A methionine on a β-strand of immunoglobulin-like domain containing receptor 2 marked the site considered here. With a valine and two leucines it formed a nonpolar patch, bordered by charged side chains and the end of the chain. The binder was a 66-residue helical minibinder.

Target sequence: MVEGLQVTVPDKKKVAMLFQPTVLRCHFSTSSHQPAVVQWKFKSYCQDRMGESLGMSSPRAQALSKRNLEWDPYLDCLDSRRTVRVVASKQGSTVTLGDFYRGREITIVHDADLQIGKLMWGDSGLYYCIITTPDDLEGKNEESVELLVLGE

Starting binder: SRMREILKELAELYKKLGYTVDEEVFVREQSKASKGYLEWQLRWIMDNSPERRAEAERILKELRRQ

The two are predicted to dock like this:
Amino acid sequence: MVEGLQVTVPDKKKVAMLFQPTVLRCHFSTSSHQPAVVQWKFKSYCQDRMGESLGMSSPRAQALSKRNLEWDPYLDCLDSRRTVRVVASKQGSTVTLGDFYRGREITIVHDADLQIGKLMWGDSGLYYCIITTPDDLEGKNEESVELLVLGE
Amino acid sequence: SRMREILKELAELYKKLGYTVDEEVFVREQSKASKGYLEWQLRWIMDNSPERRAEAERILKELRRQ
Repeated sequence: MVEGLQVTVPDKKKVAMLFQPTVLRCHFSTSSHQPAVVQWKFKSYCQDRMGESLGMSSPRAQALSKRNLEWDPYLDCLDSRRTVRVVASKQGSTVTLGDFYRGREITIVHDADLQIGKLMWGDSGLYYCIITTPDDLEGKNEESVELLVLGE
Repeated sequence: SRMREILKELAELYKKLGYTVDEEVFVREQSKASKGYLEWQLRWIMDNSPERRAEAERILKELRRQ
């Protein structure tokens, strides 16, 4: 039986406080003996509630927006309708921050945990934990965490 | 205190929406938040979570009495 890459985020959705630290946990397992590359990517919420404003009046959109449907107008939009940024990557012991995050207290610790030492306005959104191995086998190589930063 | 209880109920509402919440940190930090910001959070929940609308509205009414 071929065992592929498995990525797990124990907290799919998390509330955290402005100006406080948080940790977005990510665990992975792999049959590869090569070091994995861990990347965290941020996607903001959709700016204009794309799903609600563009399709809420149509029968299909109304059926999809009913309770227990997976379509979410804050989360289901084209990347052009949101901010997308690389947050950080880790290869071996080296952690590199994305350009937007330079100077911030952000790192990757343990296997794949994203540590943010002080949350700022605009940090709310989706964070994708993305694992790449040289021997990419079958299996999903990413999972996401929704982070809701509350302030004031 | 009454405000503390309101904040605990709000934290529990986020948990019911599927969020992991550290209640102690939430109550401590949101006690510093303006009343208007807390009302905004409750309205946001009402607008985006129909099954929790009644509960959010009840909490909002309690908050407005403070």

All structures and outcomes here were predicted, with no affinity measurement behind them.

At the start, binder Y14, V21, F26 and Q41 lay against the patch of target V15, M17, L148 and L150. In the binder's first loop, Y19 reached across two target strands, while T20 paired its backbone with target K13 and V15. Each mutant was compared with the reference, meaning the best design up to that point.

## Mutant 1: E29P

Predicted affinity fell with E29P. In the binder's second helix, E29 had rested against target M17 and Q20, whereas the proline mutant could not be placed reliably. Proline lacks the backbone NH that helical hydrogen bonding needs, so it may have distorted the helix.

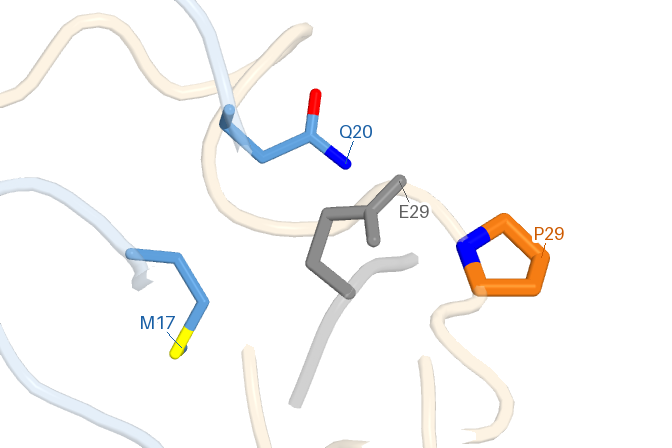
E29P beside target M17 and Q20, with the old side chain in gray, the new one in orange and target residues in blue. Each close-up shows one of several predicted models, with close polar atoms joined by dashes; the text follows the consensus of the predictions, so the two can differ.

## Mutant 2: S49Y+P50N

S49Y+P50N was predicted to strengthen binding greatly. Neither binder loop residue had made a lasting contact with the target. Afterwards Y49 grazed target K13, N50 remained free, and binder W44 gained packing against target L148. The altered loop may have let the third helix settle better, although neither swap could be credited alone. Both were carried into the new reference.

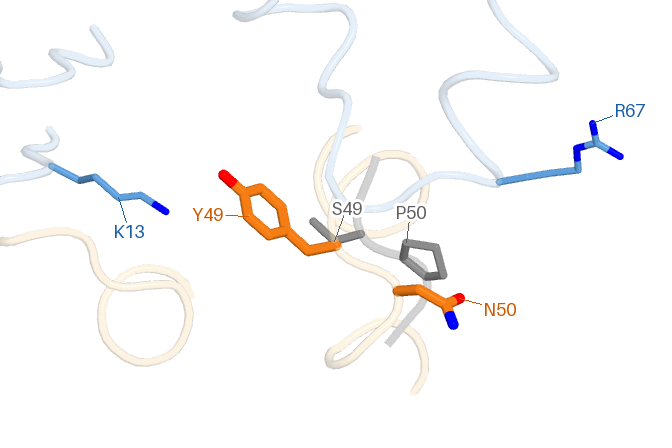
S49Y+P50N, shown with target K13 and R67.

## Mutant 3: Q30Y+A33R

By the score, Q30Y+A33R was far inferior. Binder Q30 had touched target M17 and hydrogen-bonded to the backbone of G151, while binder A33 sat against target E152. No dependable pose emerged for the mutant. Two larger side chains may have crowded this corner, but their effects could not be separated.

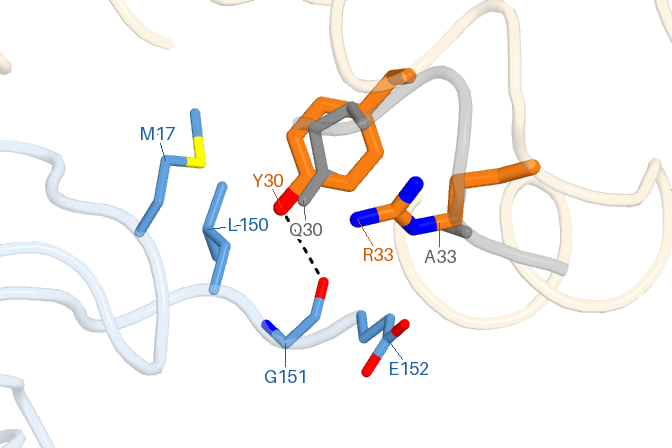
Q30Y+A33R near target M17, L150, G151 and E152.

## Mutant 4: F26E+Q41M

Predicted affinity fell sharply with F26E+Q41M. Binder F26 had covered target V15, M17 and L150, and binder Q41 had also met L150. The mutant's placement was uncertain. Burying a carboxylate among nonpolar groups is costly, which made F26E the likelier cause without clearing Q41M.

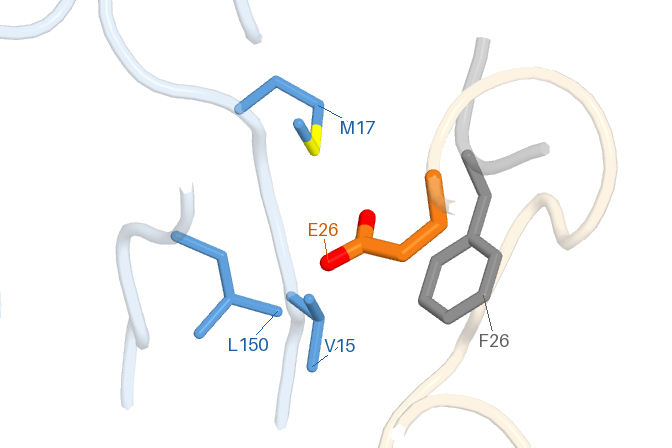
F26E with target V15, M17 and L150.

## Mutant 5: E29P

E29P, now made in the reference carrying Y49 and N50, was predicted to weaken binding severely. The glutamate had still lain against target M17 and Q20, and the proline again left no credible complex. The changed binder loop evidently could not compensate for a probable kink in the second helix.

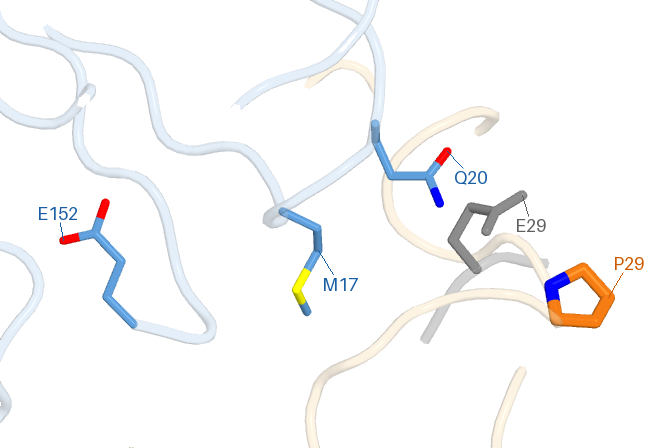
E29P alongside target M17, Q20 and E152.

## Mutant 6: R65K

R65K left predicted affinity essentially unchanged. Neither arginine nor lysine engaged the target from this position in the binder's fourth helix, and the positive charge was preserved. The swap was not kept.

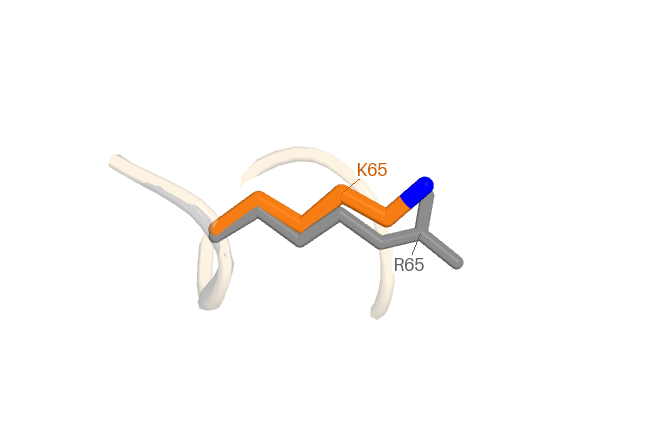
R65K, with the old binder overlaid on the new pose and no target residue near enough to draw.

## Mutant 7: Q30N

Q30N was far inferior by the score. Glutamine had packed against target M17 and reached the backbone of G151, whereas asparagine only brushed M17. Binder F26 also lost target M17 and L150, and binder A33 lost target E152, although binder S34 gained a hydrogen bond to E152. Since the amide was retained on a chain one carbon shorter, reach seemed to matter here.

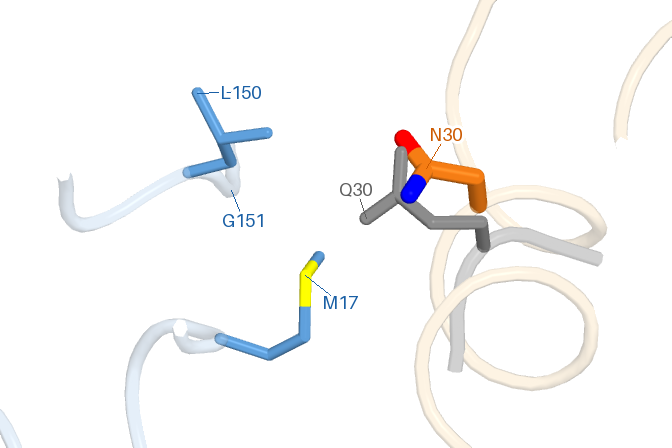
Q30N next to target M17, L150 and G151.

## Mutant 8: Y19A

With Y19A, predicted affinity dropped steeply. Binder Y19 had lain across target K13, K14, V15, E146 and L148 and hydrogen-bonded to E146. The alanine mutant had no trustworthy pose, presumably because a methyl group could replace neither the ring's broad surface nor its hydroxyl.

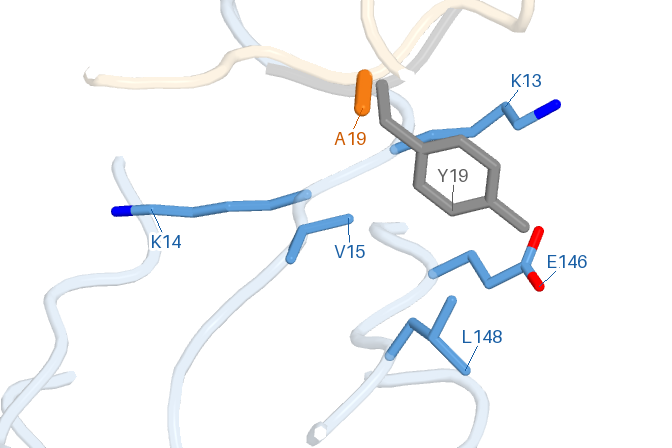
Y19A laid onto the earlier pose, with target K13, K14, V15, E146 and L148.

## Mutant 9: Q41H

Q41H was predicted to weaken binding. From the binder's third helix, glutamine had leaned on target L150, but histidine held no consistent contact. A rigid ring was perhaps less able than a flexible chain to fit against that leucine.

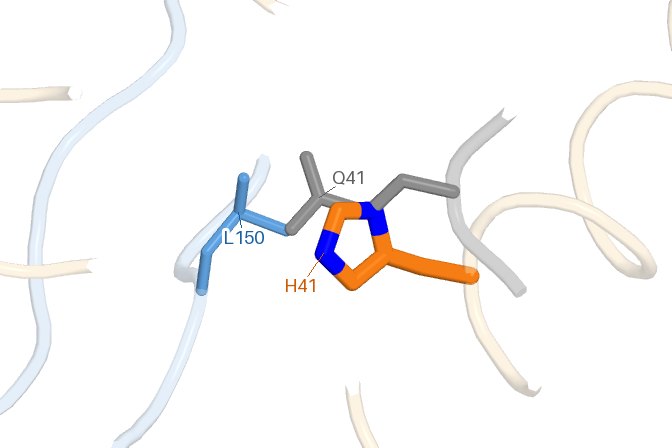
Q41H and target L150.

## Mutant 10: Y19E+E29T

The score judged Y19E+E29T far inferior. Binder Y19 had spanned the target strands and E29 had met target M17 and Q20, but the mutant could not be positioned with confidence. Glutamate at 19 would remove the ring and bring negative charge toward target E146, while threonine suits helices poorly. Either could have contributed.

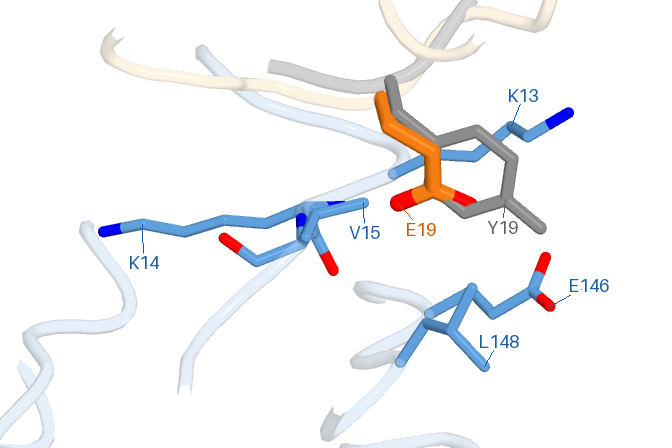
Y19E superimposed on the earlier pose, among target K13, K14, V15, E146 and L148.

## Mutant 11: A33P

Predicted affinity fell for A33P. In this binder loop, proline touched target E152 as alanine had. New hydrogen bonds even appeared, from binder Y19 and N48 to target R67 and from binder D47 to target K66. The contacts did not explain the decline.

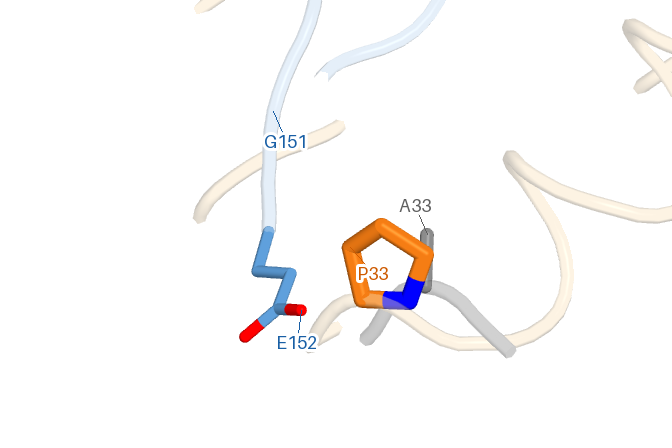
A33P beside target G151 and E152.

## Mutant 12: V25L

Predicted affinity rose with V25L. Valine in the binder's second helix had scarcely reached target M17, whereas leucine packed against both M17 and Q20. Its extra length probably extended the cover over the methionine, and leucine also suits a helix better. This mutant became the reference.

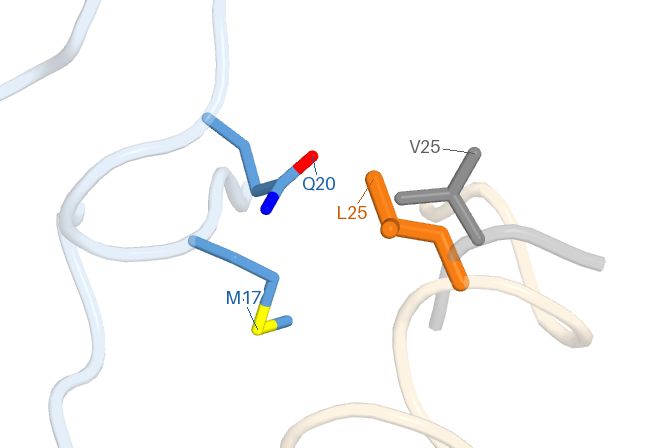
V25L with target M17 and Q20.

## Mutant 13: Y14L

Y14L proved inferior by the score. Tyrosine in the binder's first helix had covered target V15, L148 and L150, while leucine only skimmed V15 and L150. Binder F26 and Q30 also lost their packing on target L150. Nonpolar character alone seemed insufficient without the ring's size and shape.

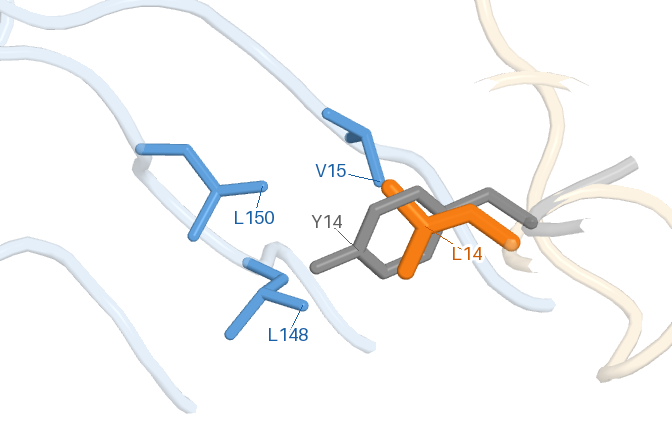
Y14L near target V15, L148 and L150.

## Mutant 14: T20D+A33K

T20D+A33K was predicted to weaken binding substantially. Binder D20 kept the backbone pairing and formed a salt bridge with target K14, but threonine's hydrogen bond to target D11 gave way to two neighbouring negative charges. Binder K33 only glanced off target G151 and E152, where alanine had packed on E152. Binder Y14 and Y19 also lost packing on target L148 and E146, respectively. The loss could not be assigned to either swap alone.

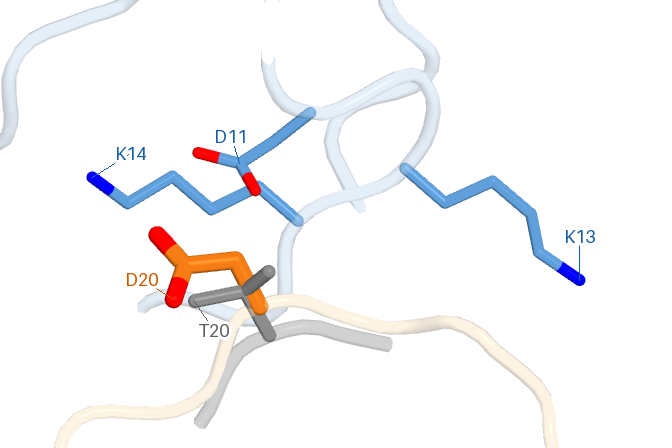
T20D with target D11, K13 and K14.

## Mutant 15: Y19R

Y19R brought a large fall in predicted affinity. The binder adopted a different pose, with arginine against target W121 instead of tyrosine's site on the strands. Although arginine could in principle pair with target E146, that site appeared to favor an aromatic ring.

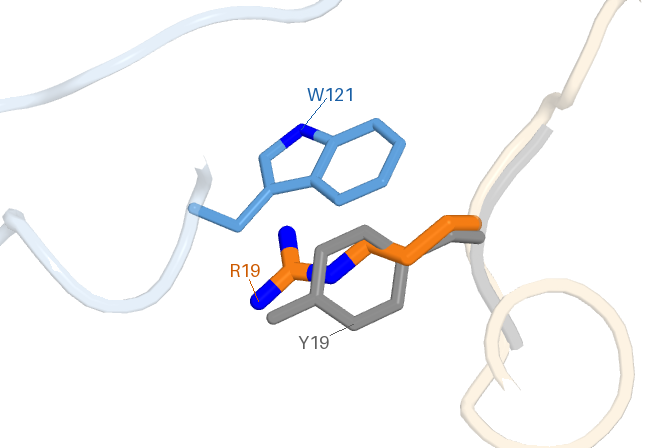
Y19R and target W121, with the old binder overlaid on the new pose.

## Mutant 16: T20E+R28N

T20E+R28N was about level by the score and was not carried forward. Binder E20 kept the backbone pairing but traded the hydrogen bond with target D11 for a like-charge approach. Binder N28 gave up arginine's faint contact with target Q20, and binder Y49 lost a hydrogen bond to target K13. An acid near D11 was thus tolerable here, suggesting that repulsion alone had not explained the result for T20D+A33K.

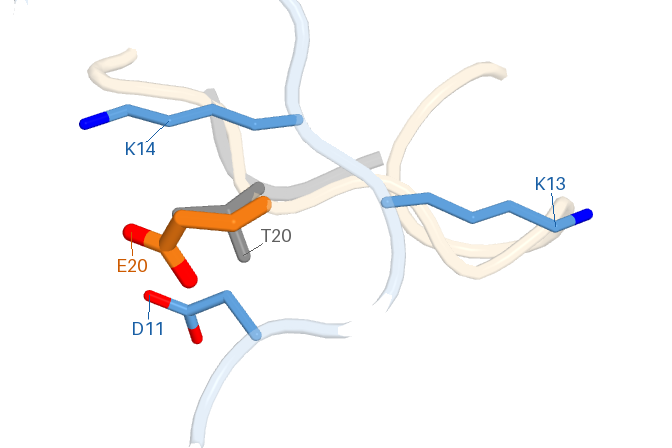
T20E alongside target D11, K13 and K14.

## Mutant 17: Y14R+Q30I

Much weaker binding was predicted for Y14R+Q30I. Binder Y14 had covered target V15, L148 and L150, while binder Q30 had met target M17, L150 and the G151 backbone. No reliable complex resulted. A charge on the nonpolar patch and the removal of a hydrogen-bonding amide were both plausible causes.

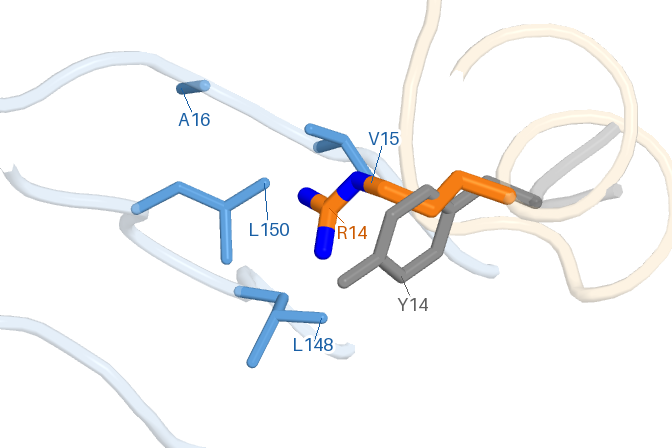
Y14R laid onto the earlier pose, with target V15, A16, L148 and L150.

## Mutant 18: N48R

N48R was predicted to strengthen binding. At the end of the binder's third helix, asparagine had only grazed target Y74. Arginine packed against that ring and formed salt bridges with target D72 and E146, while binder D47 gained a hydrogen bond to Y74. A long, positive side chain apparently suited this acidic edge, and the swap was kept.

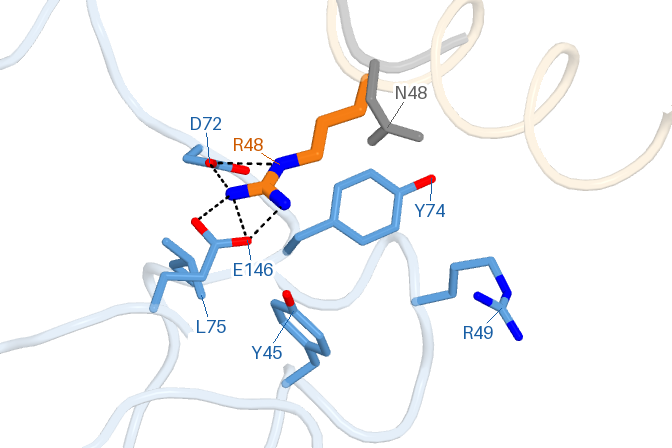
N48R among target Y45, R49, D72, Y74, L75 and E146.

## What the predictions favored

The best design overall carried V25L+N48R+S49Y+P50N. It was far superior to the start by the score, and its interface was modelled with confidence.

Final binder: SRMREILKELAELYKKLGYTVDEELFVREQSKASKGYLEWQLRWIMDRYNERRAEAERILKELRRQ

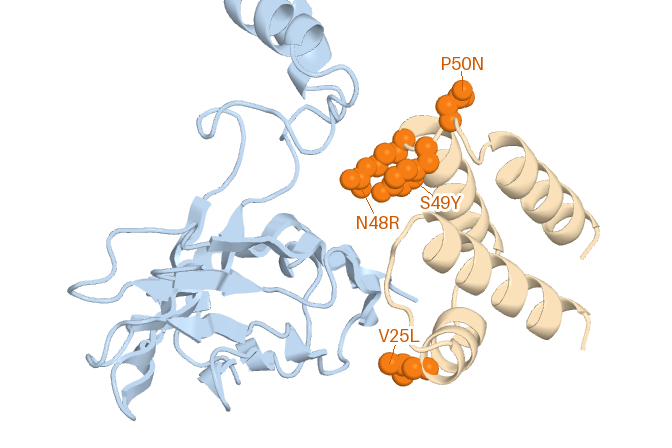
The whole final complex, with the target in pale blue, the binder in pale orange and side chains that differ from the start as orange spheres.

The predictions favored a binder that covered target V15, M17, L148 and L150 with aromatic rings at positions 14, 19 and 26, helped by leucine at 25. Binder Y19 also hydrogen-bonded to target E146, and the backbone at binder position 20 paired with the target strand. Glutamine was preferred at binder position 30, where it reached the target G151 backbone, and at 41, against target L150. At the rim, the models favored arginine at 48 for target D72, Y74 and E146, along with the Y49 and N50 loop as a pair.

The binder swaps to avoid, by these predictions, were proline at 29 or 33, a shorter amide at 30, histidine at 41, and small, aliphatic or charged replacements for the tyrosines. Charge at 26 and bulky side chains at 30 or 33 also looked unfavorable, though that evidence came only from paired swaps.